The site considered here, on the Marseillevirus protein annotated as a Bacteriophage T5 Orf172 DNA-binding domain-containing protein, poses a mixed chemical problem. A binder meets a helix bearing both greasy and positively charged side chains, the strands beside it, and a tail that runs from acidic to hydrophobic. No binding was measured: every structure and effect below comes from a model's predictions.

The target: MGHVYLVSKPCFAENVVKVGKTESLVCRMRSYGKGATWYRICFTKDCHAKEKEIIKAFSKNFSLVEGNEYFSVSSVEEAIRIFDSTVTCTFTQEEDAPLF

The starting antibody Fv: VH: DVKLQESGGGLVQPGGSLKLSCAASGFTFSSYSMSWVRQTPEKRLEWVAYITSSGSYTYYPDTVKGRFTISRDNAKNTLYLQMNSLKEDTAMYYCARFKRYPSGGSAMDVWGAGTTVTVSS VL: DIQMTQSPSSLSASLGGKVTITCKASQDIRFKLAWYQHKPGKGPRLLIHYALLLQPGIPSRFSGSGSGRDYSFSISNLEPEDIATYYCLQTYSKPTFGGGTKLEIK

Backbone model:
């Protein structure tokens, strides 16, 4: 159980974004600091597997800049589109479940 | 594109009844939970009803529970609010689509322009 | 029910400036907070969901932050069209709104 996310910081070069995962969003937000821009956050049952799917999709479309998780993207809007197409395949609007 | 349009507002006496309608277009209405929200004369926003996509579950705050009934007709893409025993219910009433997000969060992402209900003798 | 305490209730700022509005929940709502802009004669407009995430078409000069019970919303580089009332909404439980913040620009 955790989240996958798409984020940038002021210290990144222009159009450089990071794909990441966390099991504690509060702790991860603290590590990035107040200057971070969070473009997407997606809840997932297996954030390790989902992050790998996103990184694979980003590698097909963008250049790695550093490590395995930082990408130089053609635009942030395109990175968001690729991210969304990867994470929404199991999401449903549903539901006839109780609100609470 | 995506649009919600409320109707049925008007002037009504205390103890009276009124039924609001909300016509939906531009999206698959039957896939979304829906809500009614009102803005009071004091400019506070108050959620007043929620209904699941098939209509199986409904929820209300205590202020209107037992007096208001939310319903929907998915074949007609229409949401309803039956309001009975009207009292301190003067407000602008909005119909809103309730969207779930991959984050695990939710929000009312599409709203109508509202219809006015005035309860006055 | 979860109470949302929004402050300030009103504020005035100059064009090109920055403002910050806060909402405090009566309990942890785990990022399940949205920010709305409301102008007379229109329905509320969703700006931010999940405390942090901008809706499509919303300029990046709008931002949200916070966690737990304490959340903030900021508008930088204020423009005339930002004159509106702003509300937070929690959706962790039965939806409840903050009291609103009326923004005026000088």
């Amino acid at each position: 159980m955790g989240h996958v996310y798409l984020v940038s910081k002021p210290c990144f070069a222009e159009n450089v974004v990071k794909v990441g995962k966390t099991e504690s969003l509060v702790c991860r937000m603290r590590s990035y600091g107040k200057g971070a821009t969070w473009y997407r956050i997606c809840f997932t049952k297996d954030c390790h597997a989902k992050e790998k799917e996103i990184i694979k999709a980003f590698s097909k479309n963008f250049s790695l800049v550093e490590g395995n998780e930082y990408f130089s993207v053609s635009s942030v809007e395109e990175a968001i589109r690729i991210f969304d197409s990867t994470v929404t395949c199991t999401f449903t609007q549903e539901e006839d479940a109780p609100l609470f | 594109d995506v649009k919600l349009q409320e109707s049925g507002g008007g002037l009504v006496q205390p103890g009276g009844s009124l039924k609001l309608s909300c016509a939906a277009s531009g999206f698959t209405f039957s896939s979304y939970s829906m809500s009614w929200v009102r803005q009071t004369p004091e400019k506070r926003l108050e959620w007043v009803a929620y209904i699941t996509s098939s209509g199986s579950y409904t929820y209300y705050p205590d202020t209107v529970k037992g007096r208001f009934t939310i319903s929907r007709d998915n074949a007609k893409n229409t949401l309803y609010l039956q309001m009975n025993s009207l009292k301190e219910d003067t407000a602008m009433y909005y119909c809103a689509r309730f969207k779930r997000y991959p984050s695990g969060g939710s929000a009312m992402d599409v709203w109508g322009a509202g219809t006015t209900v005035t309860v006055s003798s | 029910d979860i109470q949302m305490t929004q402050s300030p209730s009103s504020l005035s700022a100059s064009l090109g400036g920055k403002v910050t509005i806060t909402c405090k929940a009566s309990q942890d709502i785990r990022f399940k907070l949205a920010w709305y802009q409301h102008k007379p004669g229109k329905g509320p407009r969703l700006l931010i969901h999940y405390a942090l995430l901008l809706q499509p078409g919303i300029p990046s000069r709008f931002s949200g932050s916070g966690s737990g019970r304490d959340y903030s919303f900021s508008i930088s580089n204020l423009e005339p069209e930002d004159i509106a009332t702003y509300y937070c909404l929690q959706t962790y439980s039965k939806p409840t709104f903050g009291g609103g913040t009326k923004l005026e620009i000088k």

Binder residues carry H: for the heavy chain or L: for the light chain, and target residues have no prefix. Numbering is sequential along each chain. Each mutant is built on the best design so far and compared with it.

## A ring in CDR-L2

What does L:L52->Y do?

Result: The mutant ranks higher and becomes the best design so far. Tyrosine lies against the target's M29 and W38, as leucine did, and elsewhere H:F98 picks up L99. A ring is reasonable company for methionine and tryptophan, but the unchanged partners leave the gain largely unexplained.

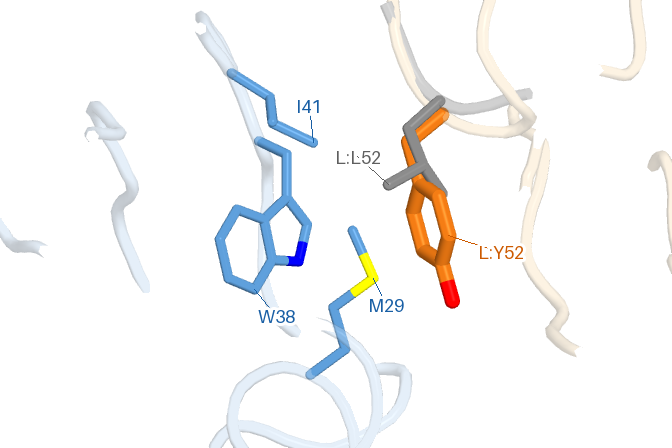
L:L52->Y beside M29, W38 and I41, with the old side chain in gray, the new one in orange and the target's residues in blue. Dashes in these pictures mark polar contacts in a single prediction; the discussion ignores those that don't recur across predictions.

## Two peripheral positions

How do H:S31->K and H:Y101->L fare together?

Result: The pair is predicted to be helpful and is carried forward. Before and after, these positions only graze Q93 and F91, respectively, so any effect is probably indirect. Across the interface, L:D28 gains a salt bridge to the target's R30, although L:R30 now sits near that same positive charge.

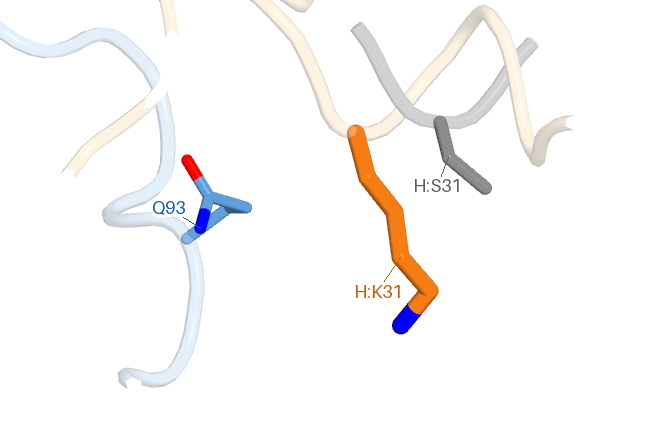
H:S31->K next to the target's Q93.

## Rearranging charges

What happens with H:S33->R, H:T52->S and L:R30->E?

Result: The complex is predicted to be more stable, and all three mutations stay. L:E30 keeps the contact with V26 while removing the like-charge pairing with the target's R30, a plausible source of the gain. H:S52 hydrogen-bonds to D96 just as threonine did, and H:R33, like the serine, only brushes A97. Their separate contributions are unknown.

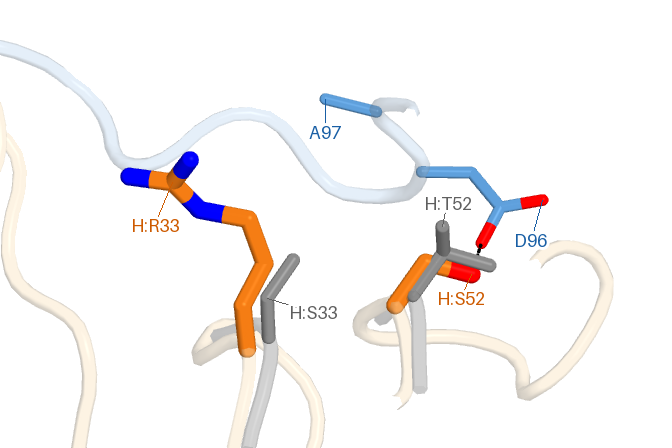
H:T52->S and H:S33->R near D96 and A97.

## Tyrosines to bases

How does the design respond to H:Y57->R and L:Y50->K?

Result: It ranks far lower, and both mutations are dropped. H:Y57 had rested on D96, A97 and P98, and L:Y50 on L25 and M29. The mutant cannot be placed reliably, so there are no new contacts to read. Lysine seems a poor match for that greasy helix face, though either mutation could be responsible.

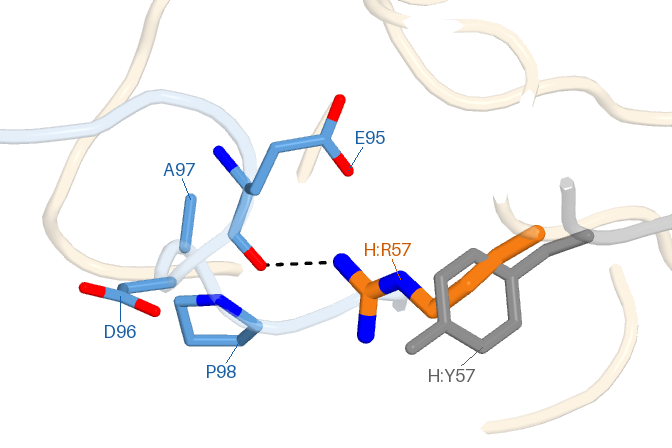
H:Y57->R with the target's E95, D96, A97 and P98.

## A proline in CDR-L3

What is the effect of L:P95->V?

Result: It is predicted to be harmless but brings no gain, so proline stays. Proline sat against L99, whereas valine makes only glancing contact with L99 and F100. That snug fit appears to contribute little.

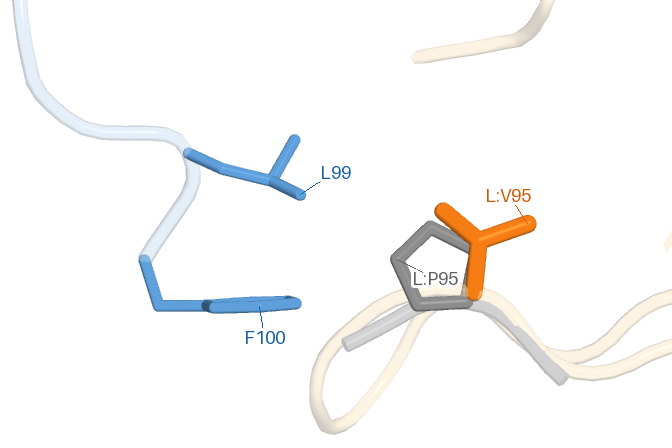
L:P95->V beside L99 and F100.

## Both CDR2 loops

What comes of combining H:S52->K, H:Y57->S and L:Y52->V?

Result: This mutant ranks higher and takes over as the best design so far. H:K52 gives up the hydrogen bond to D96, and H:S57 loses the tyrosine's hold on D96 through P98. The tail finds other partners: H:R33 bonds to the backbone of Q93, while H:Y50 bonds to the backbone of L99 and leans on F100. This new grip may outweigh the losses. L:V52 still covers M29 and W38, so a ring is not required there.

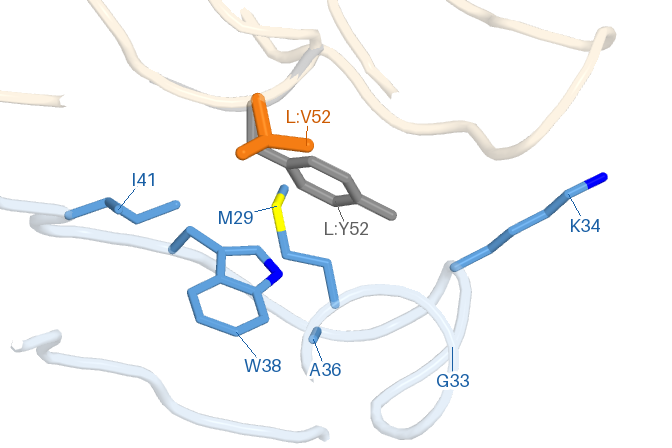
L:Y52->V among target residues including M29, W38 and I41.

## Three loops at once

Where do H:P102->L, L:E30->S and L:S93->L lead?

Result: The trio is predicted to be very harmful and is discarded. H:P102 had paired its backbone with F43 and touched C89. Leucine instead meets T92 in a shifted pose, and the bonds from H:R33 and H:Y50 to the tail vanish. L:S30 keeps V26 and hydrogen-bonds to the target's R30, while L:L93 remains at the fringe of F100. The lost backbone pairing is a likely suspect.

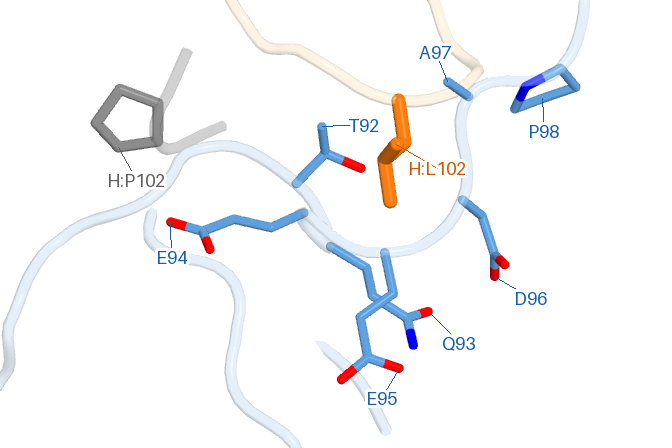
H:P102->L with target residues T92 through P98, the old binder superimposed on the new pose.

## One position in CDR-L3

What does L:S93->L do by itself?

Result: The ranking is essentially unchanged, and serine is retained. Neither side chain does more than skim F100. This points to the other two mutations, or the combination, as the cause of the previous drop.

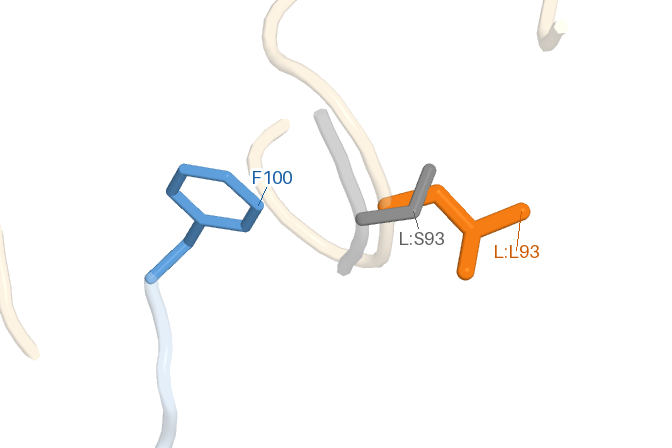
L:S93->L near F100.

## CDR-H3 and CDR-L1

How do H:G104->F, H:S106->N and L:D28->Q play out?

Result: They are predicted to destabilize the complex greatly, and none is kept. Glycine lay loosely by F43, F91 and P98, but phenylalanine presses on the target's histidine H3, I41 and C42, and the pose moves. H:N106, formerly just brushing F100 as serine, bonds to the L99 backbone, while H:Y50 loses its bond there. Neutral L:Q28 forfeits the salt bridge to R30. Both added bulk and lost charge could be at fault.

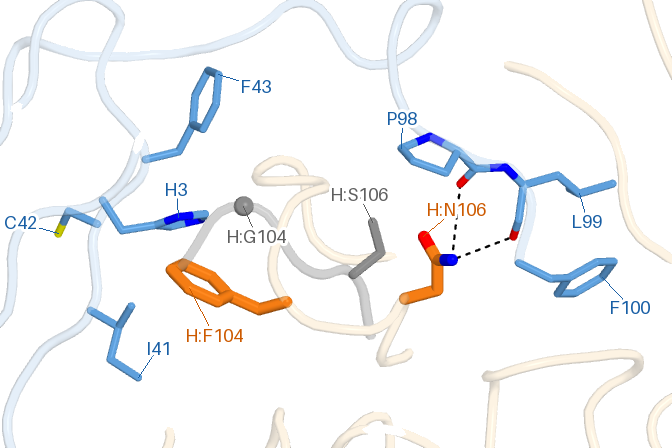
H:G104->F and H:S106->N near the target's H3, I41, C42, F43 and L99, the old binder superimposed on the new pose.

## Hydrophobic side chains on the heavy chain

What about H:Y32->F, H:S103->F and H:G104->M?

Result: This set ranks lower and is left behind. H:S103 had made backbone hydrogen bonds to the target's H3 and I41; phenylalanine trades them for contact with F43. H:M104 moves against H3 and I41, H:F32 loses Q93, and the pose shifts. The added nonpolar contact apparently cannot replace the bonds along the strand.

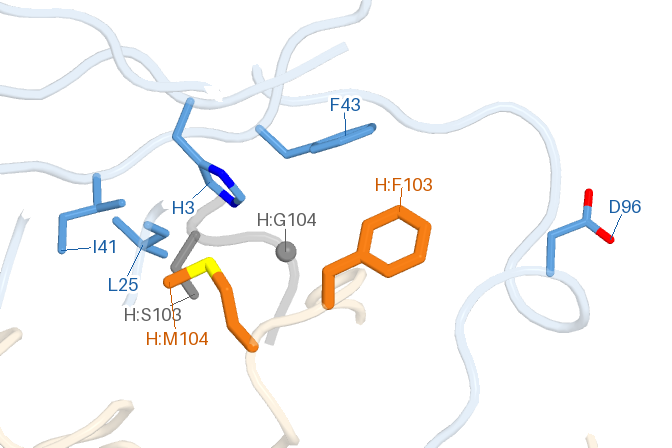
H:S103->F and H:G104->M near the target's H3, I41 and F43, the old binder superimposed on the new pose.

## Two smaller, one larger

What follows from H:Y59->S, H:G104->I and L:L53->V?

Result: The mutant ranks far lower and is set aside. H:Y59 had covered L99, and L:L53 had spanned W38, R40 and I41. With no dependable pose, the cause is uncertain, but the mutations trim two packing side chains and again put bulk in place of H:G104.

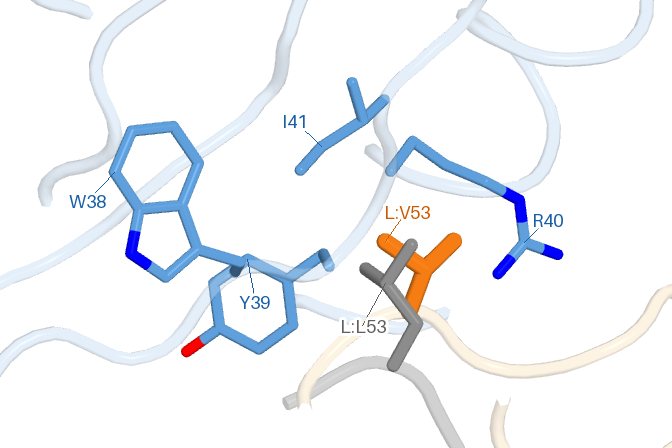
L:L53->V beside W38, Y39, R40 and I41.

## Lysine, proline and tryptophan

How does the binder take H:L101->K, H:S103->P and L:F31->W?

Result: The predicted harm is large, so the best design so far stands. H:P103 touches L25 and I41 but loses the serine's backbone bonds, as might be expected of a residue with no amide hydrogen. Several contacts with Q93 also disappear. L:W31 keeps the phenylalanine's partners, V26, M29 and R30, and H:K101 stays peripheral, making the proline the likeliest cause.

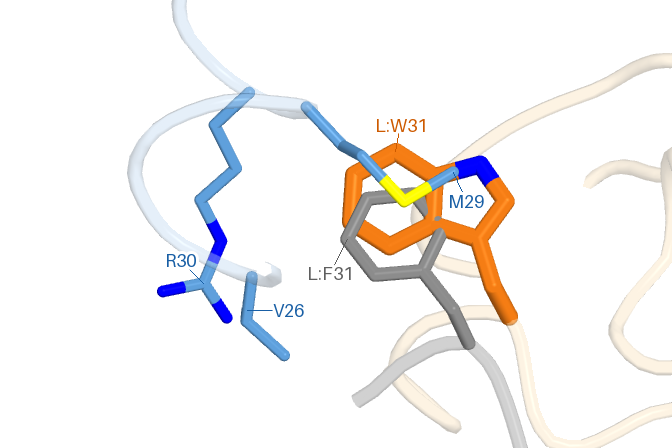
L:F31->W against V26, M29 and R30.

## Arginine in CDR-H3

What does H:P102->R change?

Result: It is predicted to be neutral and is not adopted. Arginine preserves the backbone pairing with F43 and the contact with C89. It adds a salt bridge to D84 and a bond to the V87 backbone, but also approaches the positive R40, which may cancel the benefit. Proline itself seems dispensable when the pairing survives.

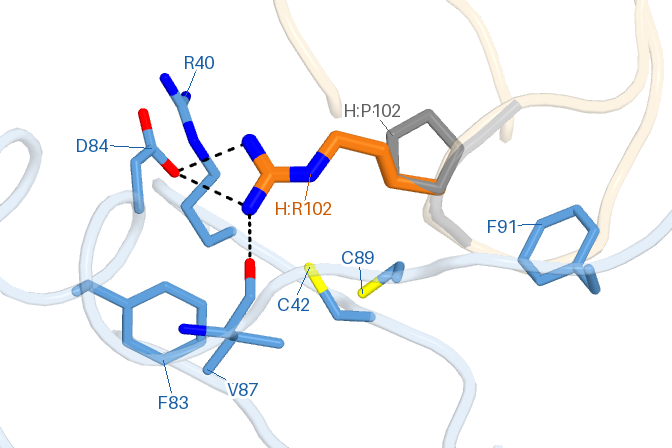
H:P102->R among target residues including R40, C42, D84, V87 and C89.

## Two ring swaps and a glycine

What do H:Y59->F, H:F98->Y and L:L53->G produce?

Result: A much lower rank rules this mutant out. Glycine gives up the leucine's contacts with W38, R40 and I41, probably leaving that patch uncovered. H:F59 still rests on L99, but H:Y98 loosens the contact with F100, so the glycine may not be solely to blame.

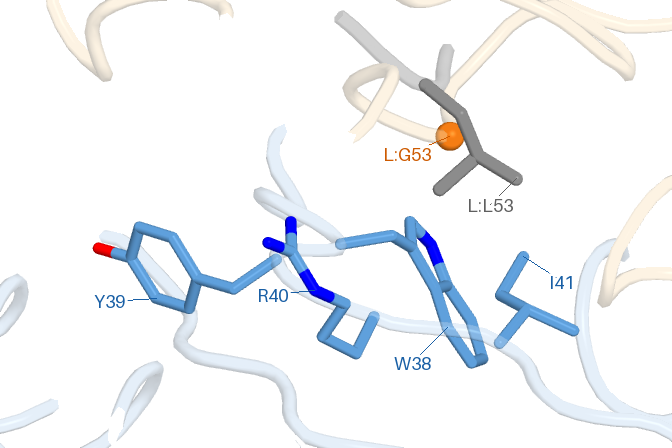
L:L53->G beside W38, Y39, R40 and I41.

## Three new charges

How do H:Y32->E, H:S103->R and L:T91->K affect the complex?

Result: They are predicted to destabilize it and are not carried forward. H:E32 leaves Q93, L:K91 loses the threonine's faint contact with F100, and H:R103 only grazes I41 and C42 without the serine's backbone bonds. None of the new charges finds a salt bridge to offset those losses.

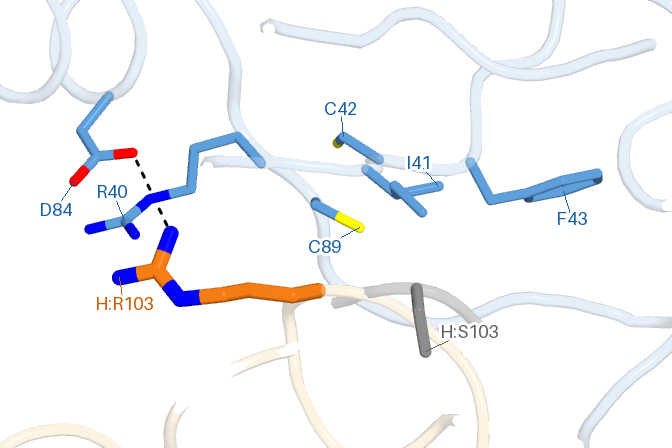
H:S103->R near R40, I41, C42 and F43.

## Along the tail

What happens with H:S53->V and H:F98->W?

Result: The mutant ranks about the same, and the earlier residues remain. Valine exchanges the serine's hydrogen bonds to E94 for packing on E94 and E95, while tryptophan only skims Q93 and F100. Neither the bonds to E94 nor a close fit on F100 here looks essential.

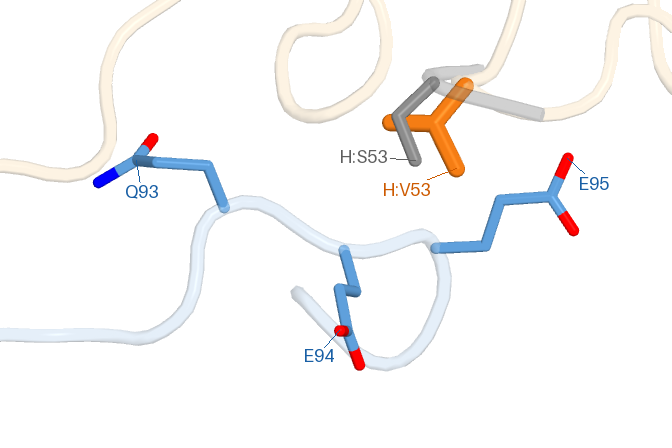
H:S53->V beside Q93, E94 and E95.

## What this target wants

The best design overall is the mutant that introduced H:S52->K, H:Y57->S and L:Y52->V. It also carries H:S31->K, H:S33->R, H:Y101->L and L:R30->E, and ranks far above the start, with a confidently predicted interface.

Its sequence: VH: DVKLQESGGGLVQPGGSLKLSCAASGFTFSKYRMSWVRQTPEKRLEWVAYIKSSGSSTYYPDTVKGRFTISRDNAKNTLYLQMNSLKEDTAMYYCARFKRLPSGGSAMDVWGAGTTVTVSS VL: DIQMTQSPSSLSASLGGKVTITCKASQDIEFKLAWYQHKPGKGPRLLIHYAVLLQPGIPSRFSGSGSGRDYSFSISNLEPEDIATYYCLQTYSKPTFGGGTKLEIK

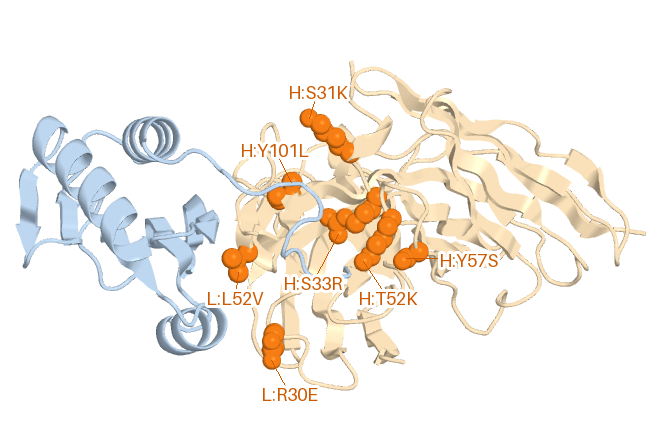
The final complex, with the target in pale blue, the binder in pale orange and side chains that differ from the start as orange spheres.

The predictions favor a CDR-H3 that pairs its backbone with the target's strand, H:102 with F43 and H:S103 with I41. Proline or arginine serves at H:102, while H:S103 and H:G104 are best left small. Every mutant replacing either ranks lower, though always alongside other mutations.

On the light chain, they favor hydrophobic cover: aromatic L:F31 and L:Y50 on the helix, valine or tyrosine at L:52 over M29 and W38, and a full-length leucine at L:53. Near the target's R30, acidic L:D28 and L:E30 appear preferable to a positive charge.

Along the tail, the favored design hydrogen-bonds to the backbone through H:R33, H:R100 and H:Y50, and sets aromatic rings against Q93, L99 and F100. Direct contact with D96 appears optional. The changes to avoid, on these predictions, are those that crowd CDR-H3, break its backbone pairing or uncover the hydrophobic patch beneath CDR-L2.